Biochemist: The target is a bacterial cAMP receptor protein: MDKLAAVRETTFFRGLPDDQLAKLADLAVIKRYDKGETLFLADVPADGFYSPITGRVKVFRTSPAGKEQILHVFGPGEAVGEVPVFEGGTFPAQCEAVEPCEALFFARGGFRDILRDDPDLAMRMMAMLSQRLRILVNKIDDLSLKETPARVAAHLLLLRSSTDSDTFRLDLPKGQIALYLGTIQETLSRIFKRFTEEGLIDIKGREITILDMDRLRELADEGR

The starting design is an 82-residue minibinder: SNDDEIYYELRLLIQLFKILGSRTGTEAFRFAMAFFSDSELRIVLSALERIRREHDFDDEDRDIAKQFKRIIEQILEEEERR

Computed backbone of the complex, before any changes:
């Protein structure tokens, strides 16, 4: 019902701060579909993308023989059709509601305008798209996101390397750092708490002091 | 295939770079790549090298891919000094 809440629950936008979610909510339009109604047709210009709020939609192609080949079924919070929004072009397949559905719609032009006019949002979108790339790369590299404490340690050492001090400030809110590290804020907070309890760091708000550099470096290097 | 998906994501990143402009796009990409491990960065670098040979990318896209390569190479050089 509330557009802002629906936008926050969209997997593609999860973790964005409220002010940026509000800009996306202002752009978003709630559209309603009965069972069997078409959201978009194959091979037409992609005018925007959708994220179901309620109900499910199917994405499919029809064979030359007229048989439907379902590629995927999307539920609440799962963006569909977003690929052509960035790339420019046409929808590669058709999308249809399999039951009564409400969906957010994000018009392509307005979405691209928001990114152009808000560099901070655009930077966060770059990070989110890069994290999707990282997931694909991890499938090849055998390294995995299960090394989250090591990644947190490496991030702190990177921040420290830009200063002459073992005491420095976090460059982003915890929610954004968690996103970049492929985790959630709760997990990041637990790792910070563990590092504090183990005597690796001290934390006051966004201020970090490294207490045991050798142990922190050892932890960051465990993926090698 | 995983290669096709990686190229697809790189195409999206290139298009976002065009929207942001060179300065902001460079800062955004550098920040994002700083979270990647050395082995992850080398896989991305390999994929970027192949973009020069792809018919689907225009001259501007290839120039941006070259900028992405330079950024990654700088990050890898910094990691070697640690």
């Amino acid at each position: 019902m509330d557009k802002l809440a629906a936008v926050r629950e969209t997997t593609f936008f999860r973790g964005l701060p409220d002010d940026q979610l509000a800009k996306l909510a202002d752009l978003a339009v709630i559209k309603r579909y009965d069972k069997g109604e078409t959201l978009f047709l194959a091979d037409v210009p992609a005018d925007g993308f959708y994220s179901p709020i309620t109900g499910r939609v199917k994405v499919f192609r029809t064979s030359p023989a007229g048989k439907e080949q379902i590629l995927h079924v999307f539920g609440p919070g799962e963006a569909v059709g977003e690929v052509p929004v960035f790339e420019g072009g046409t929808f590669p397949a058709q999308c249809e509601a399999v039951e009564p559905c409400e969906a957010l719609f994000f018009a392509r032009g307005g979405f691209r305008d928001i990114l152009r006019d808000d560099p901070d949002l655009a930077m966060r979108m770059m990070a989110m798209l890069s994290q999707r790339l990282r997931i694909l790369v991890n499938k090849i590299d055998d390294l995995s996101l299960k090394e989250t404490p090591a990644r947190v340690a490496a991030h702190l050492l990177l921040l420290r390397s830009s200063t002459d001090s073992d005491t420095f400030r976090l460059d982003l809110p915890k929610g954004q750092i968690a996103l970049y590290l492929g985790t959630i804020q709760e997990t990041l907070s637990r790792i910070f708490k563990r590092f504090t309890e183990e005597g690796l760091i001290d934390i006051k708000g966004r201020e970090i002091t490294i207490l045991d550099m050798d142990r922190l470096r050892e932890l960051a290097d465990e993926g090698r | 295939s995983n290669d096709d998906e990686i190229y697809y994501e790189l195409r999206l990143l290139i298009q976002l770079f065009k929207i942001l402009g060179s300065r902001t796009g460079t800062e955004a990409f550098r920040f994002a790549m700083a979270f990647f491990s050395d082995s992850e960065l080398r896989i991305v670098l390999s994929a970027l090298e192949r973009i020069r040979r792809e018919h689907d990318f225009d001259d501007e896209d290839r120039d941006i891919a070259k900028q992405f390569k330079r950024i990654i190479e700088q990050i890898l050089e910094e990691e070697e000094r640690r």

How does it sit?

Structural biologist: Binder helix 1 lays L12, L13, L16 and L20 along a hydrophobic stretch of the target that includes F86, A122, M125, M126 and L129. Helix 2, the following loop and helix 3 extend the interface, with binder F36 and E40 meeting target R134. Every structure and binding outcome here is computed rather than measured.

Biochemist: What happens with Q15→W + F36→V?

Structural biologist: This variant is far less likely to bind, by the model. In helix 1, Q15 lay against target F86 and E87, while loop residue F36 covered target S130 and R134. The variant has no reliable placement, so new contacts cannot be read. Tryptophan may crowd its site or valine may leave a gap, but their effects cannot be separated.

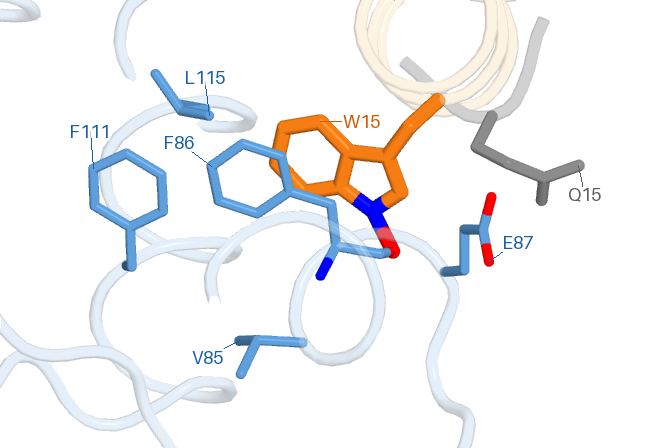
Q15→W near target F86 and E87, with the old side chain gray, the new one orange and target residues blue. These views use one predicted model apiece and draw its polar contacts as dashes; some don't hold up in repeat predictions, and the text doesn't count them.

Biochemist: And E9→A + F35→A?

Structural biologist: Predicted binding is about the same, so the starting design remains the incumbent, the best so far. In helix 1, A9 still touches target L133 but gives up the salt bridge to target R132. In helix 2, A35 loses the ring's contacts with target H155 and Y180 but keeps a backbone hydrogen bond to R134. Neither original side chain appears essential.

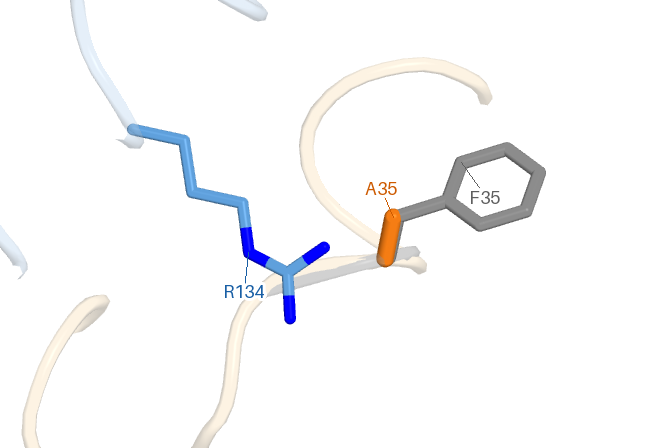
F35→A beside target R134, with the old binder overlaid on the new pose.

Biochemist: What about R11→K, in helix 1?

Structural biologist: The expected affinity is essentially unchanged, and R11 stays. Arginine forms a salt bridge with target E87, whereas lysine only grazes it, suggesting that this pairing contributes little.

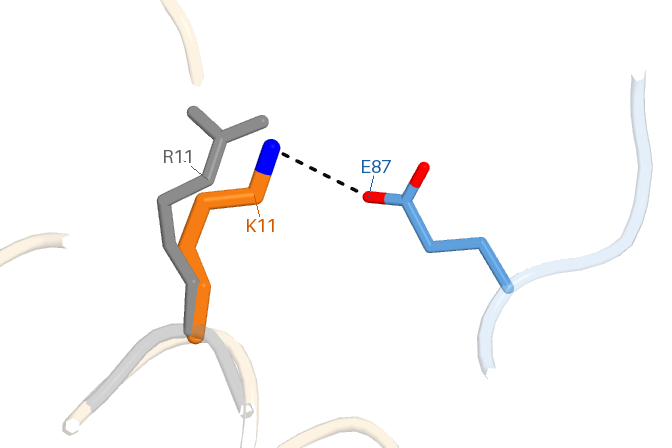
R11→K beside target E87, with the two binders superposed.

Biochemist: How does I6→V + E9→V + D38→T fare?

Structural biologist: It is predicted to bind more tightly and becomes the incumbent. In helix 1, V6 adds target L136 and V137 to the L133 contact that isoleucine had. V9 trades the salt bridge for nonpolar contact with target L129, still touching R132 and L133. In helix 3, T38 brushes target R224, where aspartate had no steady partner. A better fit to the hydrophobic surface is plausible, though no single replacement can take the credit.

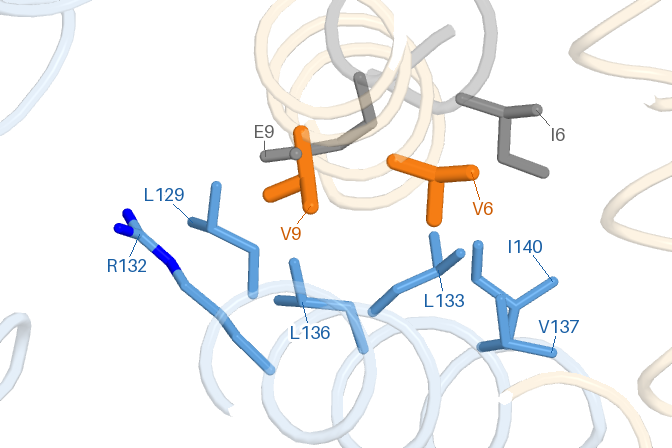
I6→V and E9→V against target L129, R132, L133, L136 and V137.

Biochemist: What does F35→L do in helix 2?

Structural biologist: It leaves predicted binding about level and is not kept. The ring's contacts with target H155, Y180 and L181 disappear, while L35 hydrogen-bonds to target R134 through its backbone. Again the ring seems dispensable.

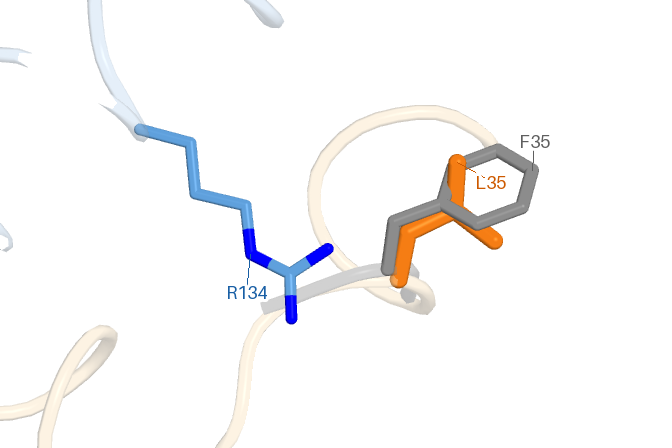
F35→L next to target R134, with the old binder laid onto the new pose.

Biochemist: And L10→F, in helix 1?

Structural biologist: Predicted binding is stronger, so F10 joins the incumbent. Both side chains rest against target L133. The broader ring may cover that leucine better, but it gains no new partner and some contacts elsewhere vanish, so the contacts alone do not explain the gain.

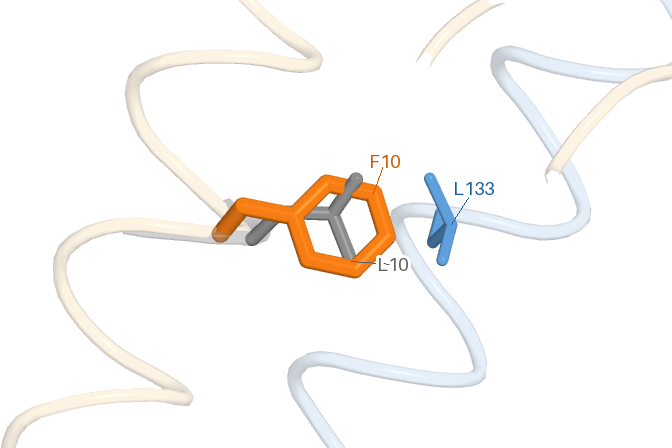
L10→F against target L133, with the binders superposed.

Biochemist: What comes of F17→H + I43→Y?

Structural biologist: The pair is expected to reduce affinity and is dropped. Position 17 in helix 1 only skims target M126 either way. In helix 3, I43 met target V137, I140 and D141, but tyrosine retains just V137. The bulky ring may fit poorly there, although histidine could also disturb the binder's own packing.

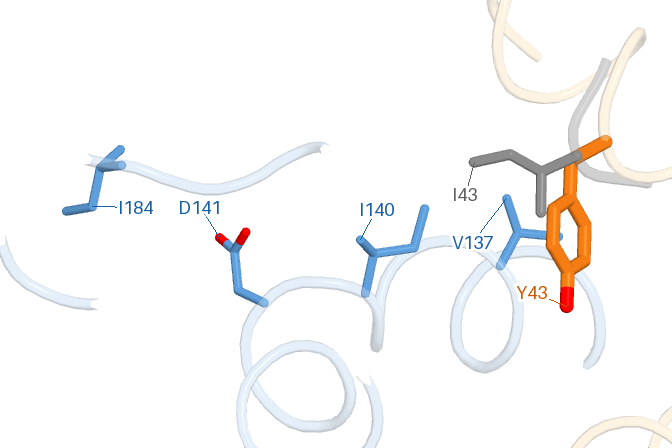
I43→Y near target V137, I140, D141 and I184.

Biochemist: How about F36→Q, in the loop?

Structural biologist: This variant is predicted to bind more weakly, so F36 stays. Glutamine keeps the contact with target R134 and even adds a hydrogen bond to the backbone of target S130. That apparently cannot replace a broad, nonpolar ring lying against the arginine side chain.

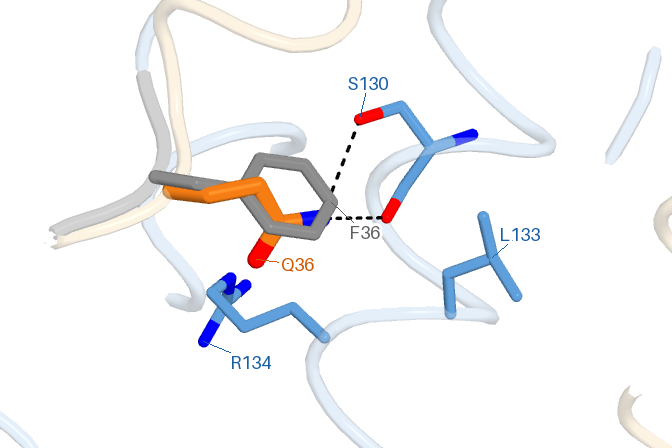
F36→Q near target S130, L133 and R134, with the old binder overlaid.

Biochemist: And E5→L, near the start of helix 1?

Structural biologist: Predicted binding is weaker, and the incumbent stands. Leucine touches target L136 just as glutamate did, while binder V9 loses target R132. Perhaps a negative charge suits the neighborhood of target R132 and K139, but the contacts do not settle the cause.

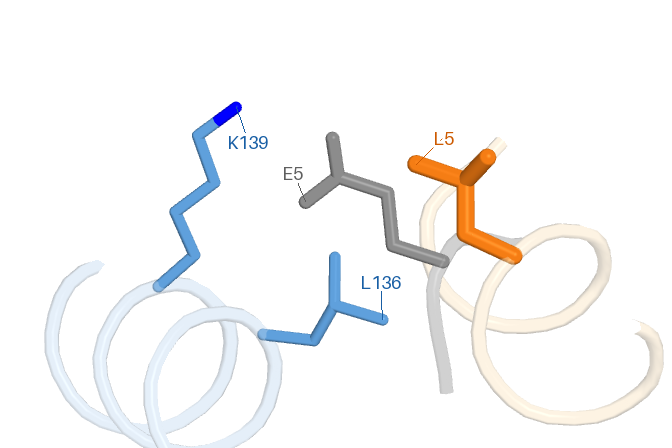
E5→L beside target L136 and K139.

Biochemist: What happens with F17→G + E40→D?

Structural biologist: Expected affinity falls sharply, and neither is kept. In helix 3, the shorter aspartate preserves the hydrogen bond to target N138 but loses the R134 salt bridge and the packing against R134 and V137. Position 17 still hardly reaches target M126, yet glycine could destabilize helix 1 and remove internal support. Either replacement might be responsible.

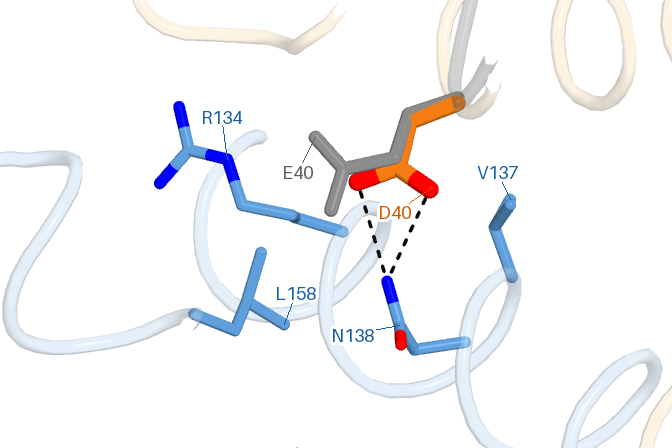
E40→D near target R134, V137 and N138, with the binders superposed.

Biochemist: What about T24→V, in helix 2?

Structural biologist: By the model, it is about as likely to bind, so T24 remains. These similarly shaped side chains both touch target M123, and exchanging a hydroxyl for a methyl seems to matter little.

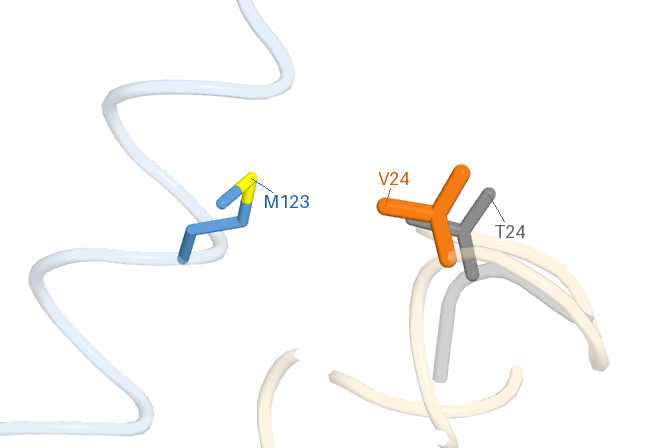
T24→V beside target M123.

Biochemist: How does Y8→D + F35→E do?

Structural biologist: It is expected to enhance affinity and becomes the incumbent. In helix 1, Y8 hydrogen-bonded to target E82 and touched V83 and R132. D8 keeps only V83, while binder L12 now reaches target E82. Position 35 retains its backbone bond to target R134. The added negative charges might complement nearby arginines, but neither forms a salt bridge, and the cause of the gain is uncertain.

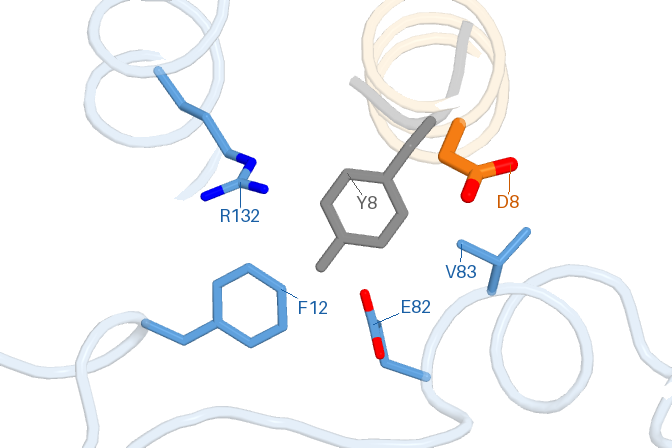
Y8→D near target F12, E82, V83 and R132.

Biochemist: And L16→V, in helix 1?

Structural biologist: Predicted binding barely moves, and L16 is retained. Valine holds target A122 and M126 but falls short of F86 and M125. New contacts from binder V9 and A28 may compensate.

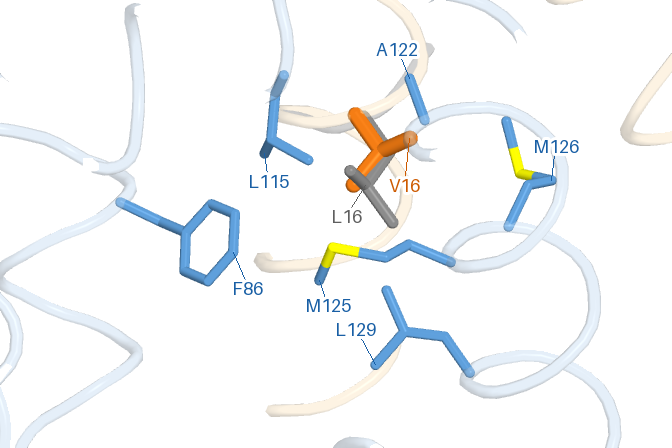
L16→V among target F86, A122, M125 and M126.

Biochemist: What does L13→R + F36→R give?

Structural biologist: A variant much less likely to bind, by the model, so it is discarded. L13 in helix 1 sat against target M126 and L129, and loop residue F36 against S130 and R134. No dependable binding arrangement emerges. One arginine would face a hydrophobic patch and the other a like charge, so either could be costly.

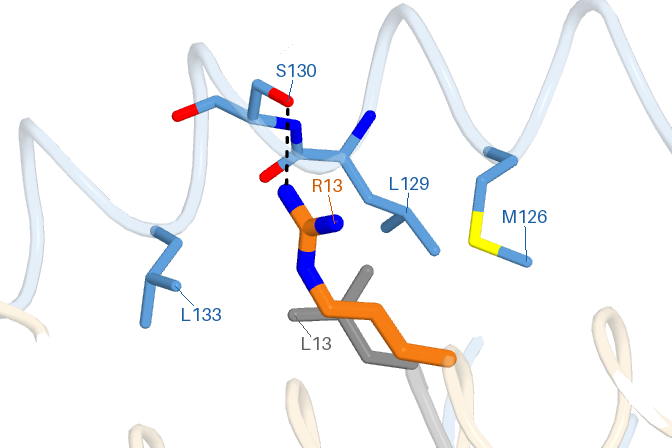
L13→R near target M126, L129, S130 and L133.

Biochemist: How about E35→N + E40→Q?

Structural biologist: Expected affinity is about the same, and the incumbent stays. N35 in helix 2 keeps the backbone bond to target R134. Q40 in helix 3 loses that salt bridge but holds target V137 and N138, while binder R42 gains a salt bridge to target E186. Side-chain reach at 40 may matter more than charge.

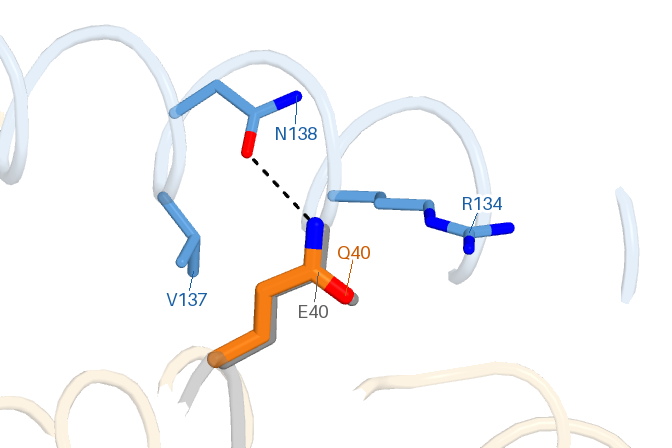
E40→Q beside target R134, V137 and N138.

Biochemist: And F17→Y + A32→N + E40→Q?

Structural biologist: There is no clear change in predicted binding, so none is adopted. Y17 in helix 1 loses its faint touch on target M126, while N32 in helix 2 meets target A127 and S130 more fully than alanine did. Q40 again keeps target V137 and N138 without the salt bridge, and binder R42 again pairs with target E186. Small gains and losses may cancel.

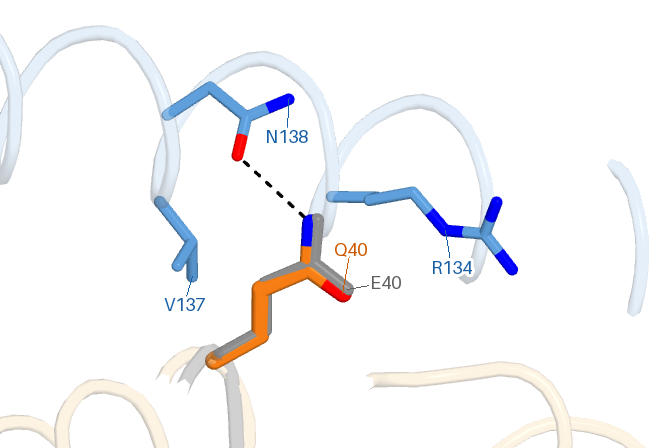
E40→Q, from the variant also carrying F17→Y + A32→N, near target R134, V137 and N138.

Biochemist: Which design is best overall?

Structural biologist: The one carrying I6→V + Y8→D + E9→V + L10→F + F35→E + D38→T. It has a confidently modelled interface and is predicted to bind far more tightly than the start. Its sequence is: SNDDEVYDVFRLLIQLFKILGSRTGTEAFRFAMAEFSTSELRIVLSALERIRREHDFDDEDRDIAKQFKRIIEQILEEEERR

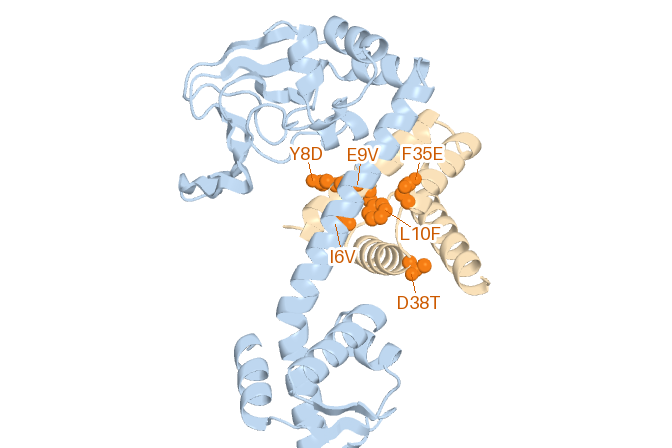
The final complex, with the target pale blue, the binder pale orange and side chains that differ from the start as orange spheres.

Biochemist: So what does this target want from a binder?

Structural biologist: The predictions favor a nonpolar face on helix 1, with binder V6, V9, F10, L12, L13, L16 and L20 following the target's hydrophobic stretch from A122 to L136 and reaching across to F86. They favor phenylalanine at binder 36 against target R134, glutamate at 5, and glutamate or glutamine at 40 to reach target V137 and N138. Binder I43 and V44 supply aliphatic contact around target V137. Position 35 bonds through its backbone and accepts varied side chains, and conservative replacements at 11, 16 and 24 are tolerated.

The predictions argue against glutamine at 36 and leucine at 5. Tryptophan at 15, arginine at 13, valine or arginine at 36, glycine or histidine at 17, aspartate at 40 and tyrosine at 43 also call for caution, though each appears only alongside another replacement.